The target was a hemagglutinin from Gammaproteobacteria, possibly a single domain of it, and the starting design was a helical minibinder of 66 residues. All structures and effects on binding came from a predictive model, and none was measured.

Target sequence: MKEFLTQPGFGAQIKNSTQKTSQIYQGQSVYKANNNIGQVIKKGDQLYLDGQHKNHLEVFDNKGKFKAVLNLDGTVNQPKTDAAKGRKL

Starting design: SEEIRMKKEVKRIAKKFVKKLRKIYLSLNLAERKDLASDYLYHEIGKKYTEKYINDFFNFIEKELQ

In silico complex, binder last:
């Protein structure tokens, strides 16, 4: 997460617009969006960085319902999004 | 034994994977297939067991597609 958050572009957007929570999921800290970020992330949404390869974000709504998997450039990873449907925080 | 039980569980997960993701998986190149399958198995059985059984998982997926 630290390396991603220091990158310009999407990493900087996430750093500036999220707050780290005390929740741990899949061994990773859950962050909460303070405002909308791009087209997918809305205020109150929750996200964490994949613990296995750290190459994508998993995004959930404020109730913990799965929304999407995002690549680290902010684009939707559709294969992983489809595979992750039904996950819950 | 744990080994036999885990291989049966990984085979069951492979059948579920193919049932859910067959079309998507077949549209992907080899590297993308391995990445998707690895991510899926990790979320099913965790880091330790994924590292041990990932090759079995790939083999079960490919066999299921035949």
């Amino acid at each position: 997460m630290k390396e991603f958050l220091t990158q310009p572009g999407f990493g900087a957007q996430i750093k500036n617009s999220t707050q780290k929570t005390s929740q741990i999921y899949q061994g990773q800290s859950v962050y909460k969006a303070n405002n909308n970020i791009g087209q997918v992330i809305k205020k109150g949404d929750q996200l964490y960085l994949d613990g296995q390869h750290k190459n994508h974000l998993e995004v959930f709504d404020n109730k913990g319902k799965f929304k999407a998997v995002l690549n680290l450039d902010g684009t939707v990873n559709q294969p992983k999004t489809d595979a992750a449907k039904g996950r819950k925080l | 034994s744990e080994e036999i039980r885990m291989k049966k569980e990984v085979k069951r997960i492979a059948k579920k994977f193919v049932k859910k993701l067959r079309k998507i998986y077949l549209s992907l190149n080899l590297a993308e297939r391995k990445d998707l399958a690895s991510d899926y198995l990790y979320h099913e059985i965790g880091k330790k067991y994924t590292e041990k059984y990932i090759n079995d998982f790939f083999n079960f997926i490919e066999k299921e597609l035949q």

From binder helix 1, Lys20 hydrogen-bonded to the backbone of target Ala83 and Lys85, while Leu21 and Ile24 lay against the target helix bearing Pro79, Asp82 and Ala83. From binder helix 2, Asp35, Leu36 and Asp39 gathered around target Lys80. Farther along, binder Ser38 and Tyr42 met target Gln52, and binder His43 reached target Tyr48, Glu58 and Arg87.

## Variant 1: K20I/Y42M

Binder Lys20 had bonded to the target backbone, and binder Tyr42 had rested on target Gln52. According to the prediction, K20I/Y42M made the binder worse at holding the target. No reliable pose emerged. Isoleucine cannot make lysine's side-chain hydrogen bonds, though losing the aromatic ring may also have mattered.

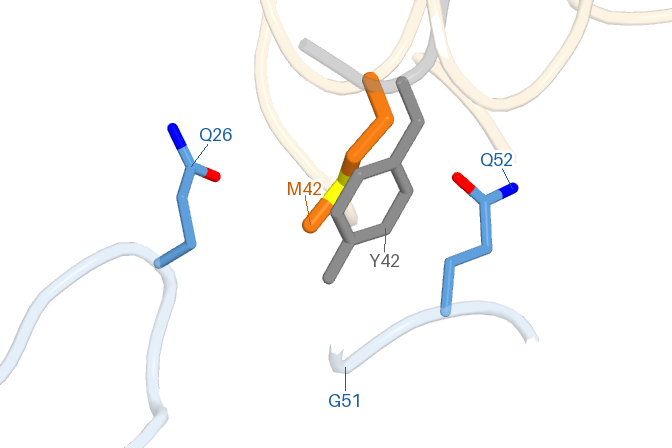
Y42M, with the old side chain in gray, the new in orange, and target Gln26, Gly51 and Gln52 in blue. In every panel, a dashed line is a polar contact in that particular model; the discussion ignores those that don't recur across predictions.

## Variant 2: H43N/I45L

Binder His43 had hydrogen-bonded to target Tyr48, Glu58 and Arg87, while Ile45, in a binder loop, had no lasting contact. The substitutions were expected to leave binding about unchanged, and the starting design remained the baseline. Binder Asn43 bonded to target Gln26 and lay against Arg87, and binder Tyr49 gained a bond to target Gln52, perhaps offsetting the losses.

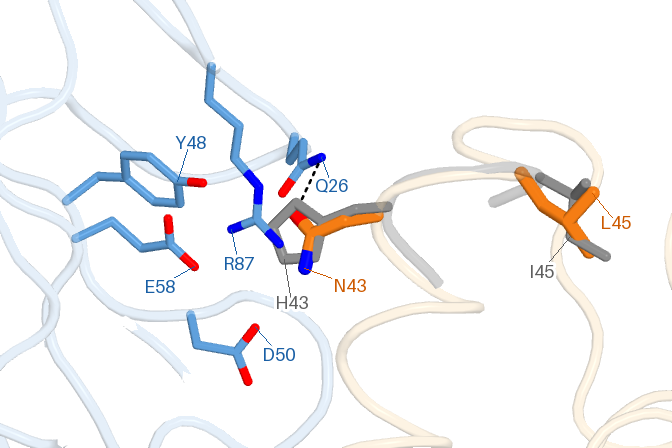
H43N/I45L with target Gln26, Tyr48, Glu58 and Arg87.

## Variant 3: D35S/D39A

Binder Asp35 and Asp39 had formed salt bridges with target Lys80 and Arg87, respectively, although Asp39 also sat near the target's acidic Asp50 and Glu58. Predicted affinity fell steeply. The model could not place the binder with confidence, possibly because neither basic target residue kept its partner.

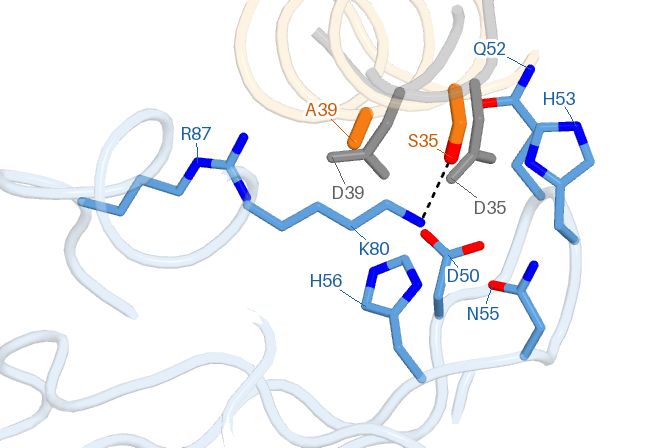
D35S/D39A with target Asp50, Lys80 and Arg87.

## Variant 4: M6I/I45L

Neither Met6 in binder helix 1 nor binder Ile45 had steadily touched the target. Per the model, binding moved upward, and this variant became the baseline. The new side chains made no steady contact either, so the contacts did not explain the gain.

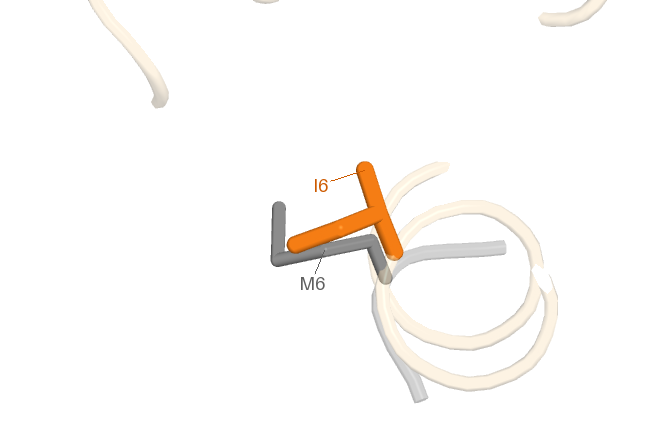
M6I, with no target residue near enough to draw.

## Variant 5: K20H/H43N

Binder Lys20 had held the backbone of target Ala83 and Lys85, and binder His43 had bonded to target Tyr48, Glu58 and Arg87. With both replaced, the complex was predicted to form far less readily, and its pose was uncertain. Since H43N had been tolerated in variant 2, suspicion fell on His20, which may be too short to reach the backbone.

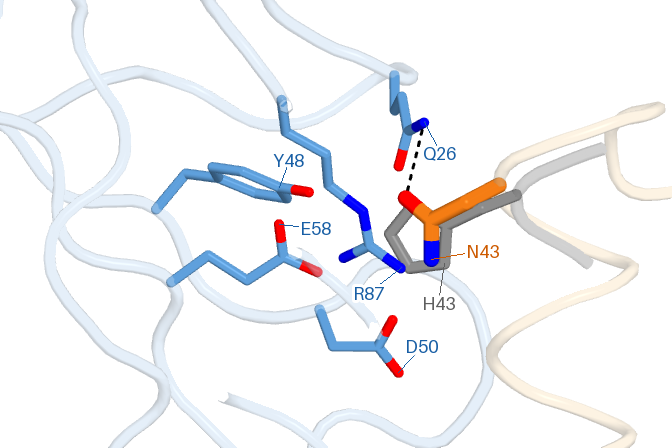
H43N with target Gln26, Tyr48, Glu58 and Arg87.

## Variant 6: I6M/K63E

Binder Ile6 and Lys63, the latter in helix 3, had no persistent target contacts. For this variant, the modelled interface bound worse. Neither replacement engaged the target, leaving the loss unexplained. A preference for isoleucine at position 6 would fit variant 4, but the charge reversal at 63 could also have been responsible.

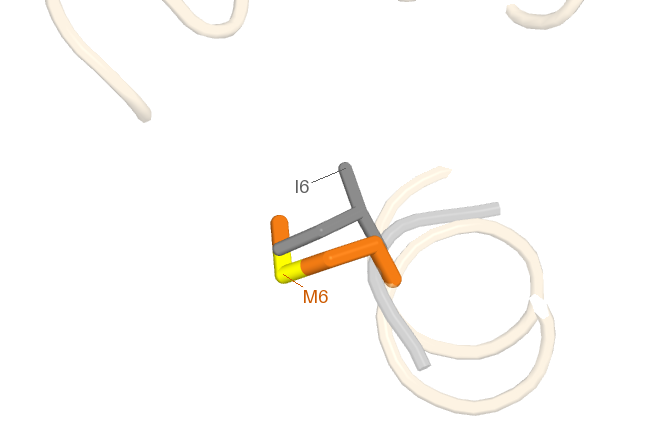
I6M, with no target residue close enough to show.

## Variant 7: Y42Q/H43Q

Binder Tyr42 had leaned on target Gln52, beside binder His43 and its bonds to target Tyr48, Glu58 and Arg87. The prediction made this binder far worse at holding the target. It gave no dependable pose, and flexible glutamines may have been poor replacements for the packing surfaces of adjacent rings.

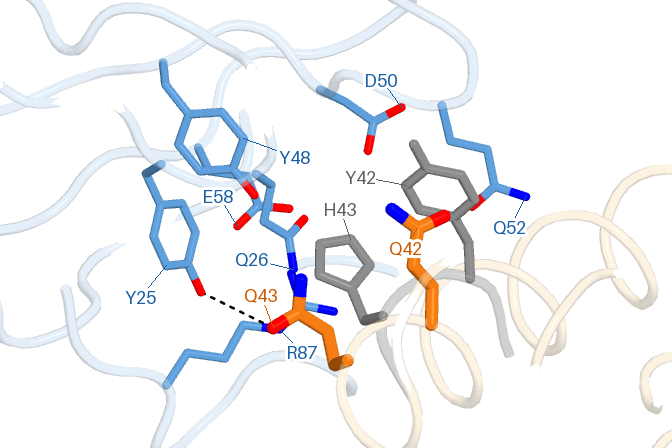
Y42Q/H43Q with target Tyr48, Gln52, Glu58 and Arg87.

## Variant 8: L36V/H43Y

Binder Leu36 had nestled against target Pro79 and Lys80, and binder His43 against target Arg87. The pair was expected to weaken binding greatly. The arrangement of the complex was unresolved; valine may have fallen short of the target helix, or tyrosine may have fitted histidine's polar site poorly.

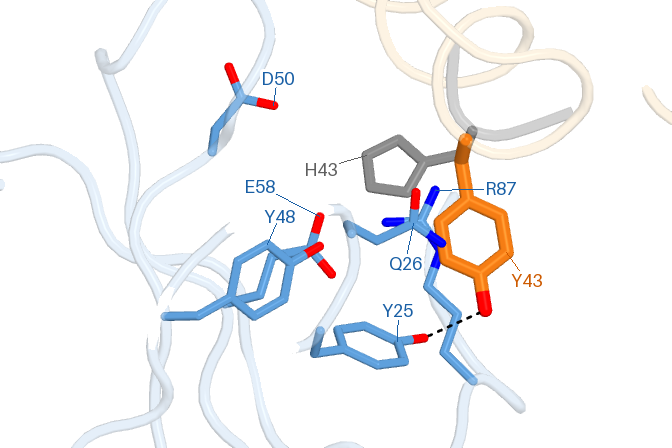
H43Y with target Tyr25, Tyr48, Glu58 and Arg87.

## Variant 9: Y40H/H43Q

Binder Tyr40, in helix 2, had only grazed target Ala83, whereas binder His43 had bonded to target Tyr48, Glu58 and Arg87. Computed affinity dropped sharply, with no trustworthy pose. The overlap with variant 7 suggested that glutamine suited position 43 poorly, although it was never tried alone.

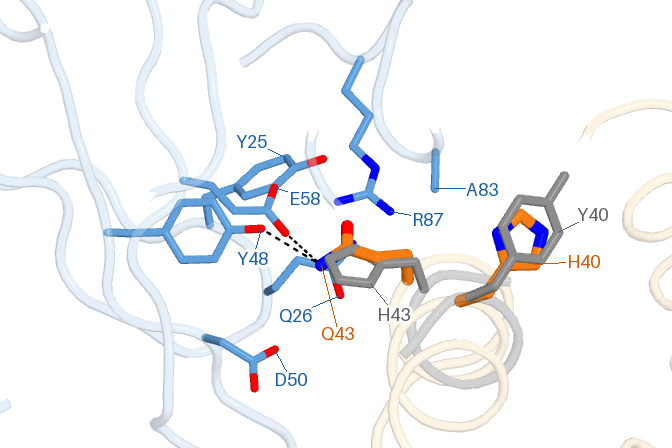
Y40H/H43Q with target Tyr48, Glu58, Ala83 and Arg87.

## Variant 10: L21F/D35Y

Binder Leu21 had lain against target Asp82 and Ala83, and binder Asp35 had paired with target Lys80. Modelled binding moved far below the baseline. The binder's placement was doubtful, and either the added aromatic bulk or the lost salt bridge could have been the cause.

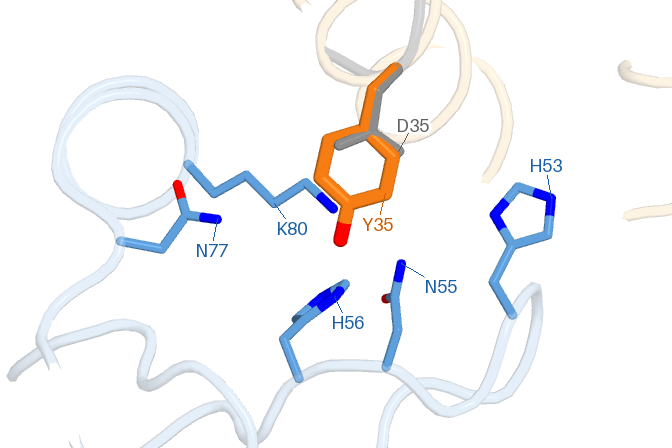
D35Y, laid onto the earlier design's pose, with target Asn55, His56 and Lys80.

## Variant 11: D35Q/Y42W

Binder Asp35 had countered the charge of target Lys80, and binder Tyr42 had covered target Gln52. After these substitutions, the complex was predicted to form much less readily. No convincing pose was found. Every variant lacking Asp35 had fared badly, which pointed to its charge, though each carried a second substitution.

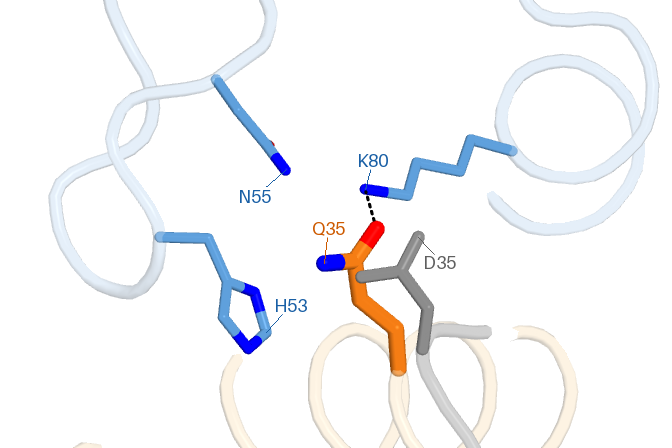
D35Q with target His53, Asn55 and Lys80.

## Variant 12: I24T/N29S

Binder Ile24 had rested on target Pro79, while Asn29, in a binder loop, had no regular target partner. For this variant, the computed interface bound far better, making it the new baseline. Binder Thr24 kept the Pro79 contact and added a hydrogen bond to target Asp82. Threonine is branched like isoleucine but carries a hydroxyl, which probably suited this partly polar patch. Binder Ser29 made no steady contact, but a contribution from it was not excluded.

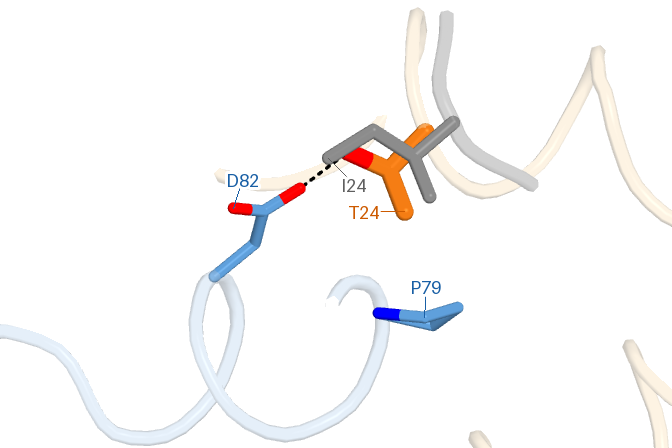
I24T with target Pro79 and Asp82.

## Variant 13: D39Q/H43W

In the new baseline, binder Asp39 touched target Lys80 and sat near the like-charged Asp50. Binder His43 bonded to target Tyr48, Glu58 and Arg87 and also touched Gln26. According to the prediction, the variant held the target about equally well, and it was not kept. Binder Gln39 bonded to target Asp50 and contacted His56 and Lys80. Binder Trp43 bonded to target Glu58 and spread across Lys80, Ala83, Ala84 and Arg87. The new contacts may simply have balanced the old.

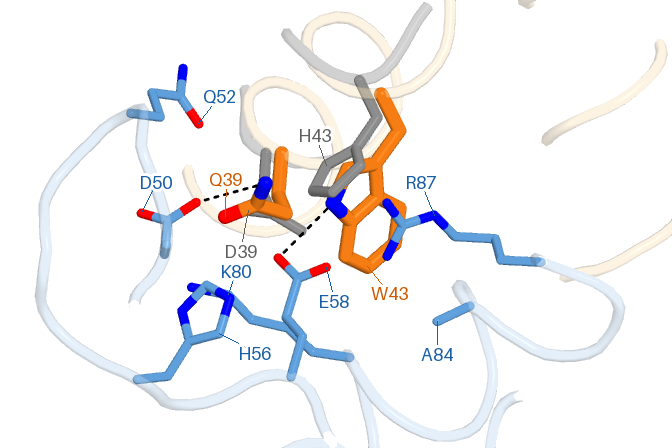
D39Q/H43W with target Asp50, His56, Glu58, Lys80 and Arg87.

## Variant 14: L30K/D39S

Leu30, in binder helix 2, had no stable target contact, and binder Asp39 lay near target Asp50 and Lys80. Per the model, binding rose, and both substitutions entered the baseline. Binder Lys30 found no steady partner, and Ser39 only brushed target Gln52 and Lys80. Binder His43 exchanged its earlier hydrogen bonds for bonds to target Tyr25 and, through its own backbone, Gln26. Relief of repulsion from Asp50 was plausible, but variant 13 had also removed that charge without a gain, so serine's small size or Lys30 may have mattered.

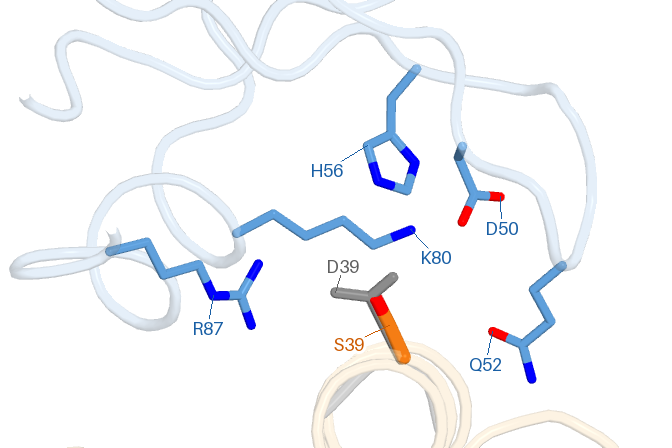
D39S with target Asp50, Gln52 and Lys80.

## Variant 15: K20I/Y42D

Binder Lys20 had bonded to the backbone of target Ala83 and Lys85, and binder Tyr42 had lain over target Gly51 and Gln52. With both replaced, the complex was expected to form far less readily. Binder Ile20 scarcely reached target Asp82, while binder Asp42 bonded to target His53 but approached the acidic Asp50. Hydrogen bonds shifted elsewhere: some formed, but those from binder Thr24 and Ser38 disappeared. Lost anchoring and new repulsion could both have contributed.

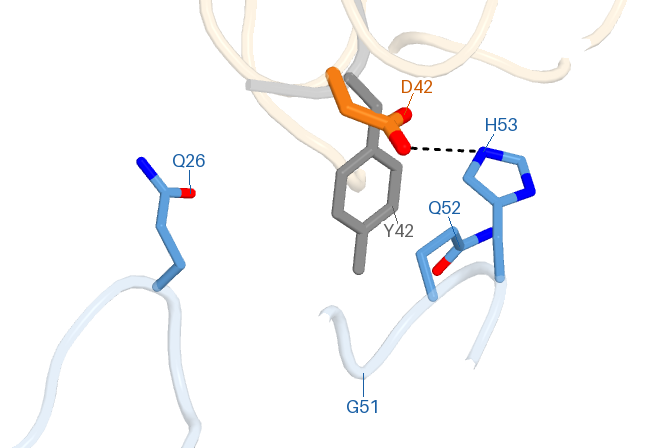
Y42D with target Gly51, Gln52 and His53.

## Variant 16: S39L/Y40F

Binder Ser39 had lightly touched target Gln52 and Lys80, and binder Tyr40 now rested on target Ala83. For this variant, the predicted interface bound far worse. Binder Leu39 pressed against target His56 and Lys80, while Phe40 only skimmed target Ala83. Binder Thr24 lost its bond to target Asp82, and binder His43 traded its bonds to target Tyr25 and Gln26 for Glu58. Since glutamine had been tolerated at 39, leucine's nonpolar character or the missing hydroxyl at 40 seemed likelier causes than size alone.

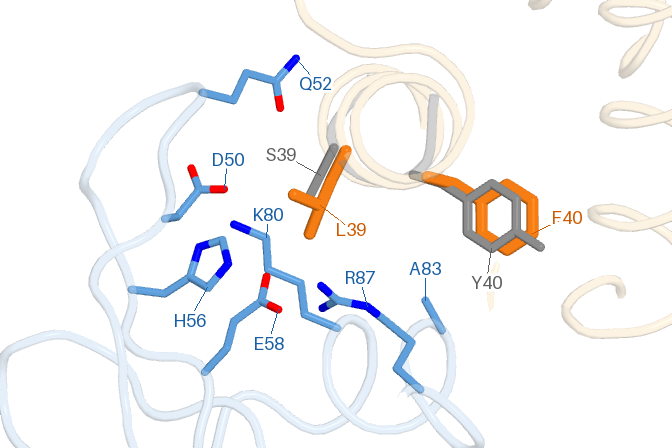
S39L/Y40F with target His56, Glu58, Lys80 and Ala83.

## Final design and target preferences

The best design was variant 14, which carried M6I/I24T/N29S/L30K/D39S/I45L. It was predicted to bind far better than the start, with a confidently modelled interface.

Final sequence: SEEIRIKKEVKRIAKKFVKKLRKTYLSLSKAERKDLASSYLYHELGKKYTEKYINDFFNFIEKELQ

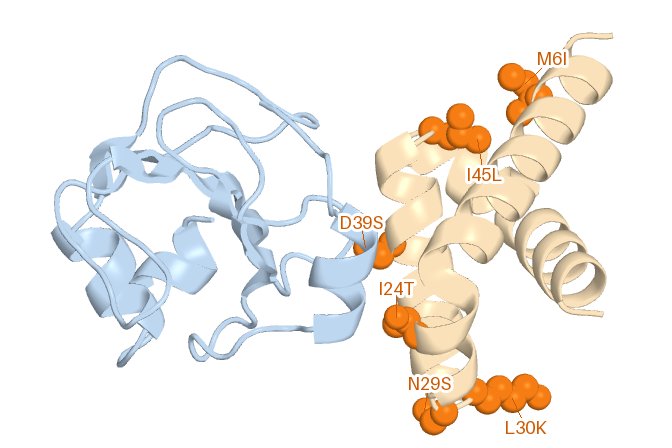
The final complex, with the target in pale blue, the binder in pale orange, and side chains that differ from the start as orange spheres.

The predictions favored a binder that covered the target helix from Pro79 to Ala83 with its Leu21, Leu28, Leu36 and Tyr40. Around this patch they favored polar partners: a long lysine at binder position 20 for the target backbone, threonine at 24 for target Asp82, and aspartate at 35 for target Lys80. The target's Gln52 loop took a hydrogen bond from binder Ser38 and an aromatic ring from binder Tyr42. The best design had a small, neutral, polar residue at 39 and histidine at 43, although asparagine and tryptophan were each tolerated at 43 in one pairing.

The predictions argued against replacing binder Lys20, Asp35 or Tyr42, against glutamine or tyrosine at 43, and against leucine at 39 or added negative charge near target Asp50. Because all substitutions came in pairs, these single-position preferences remained inferences.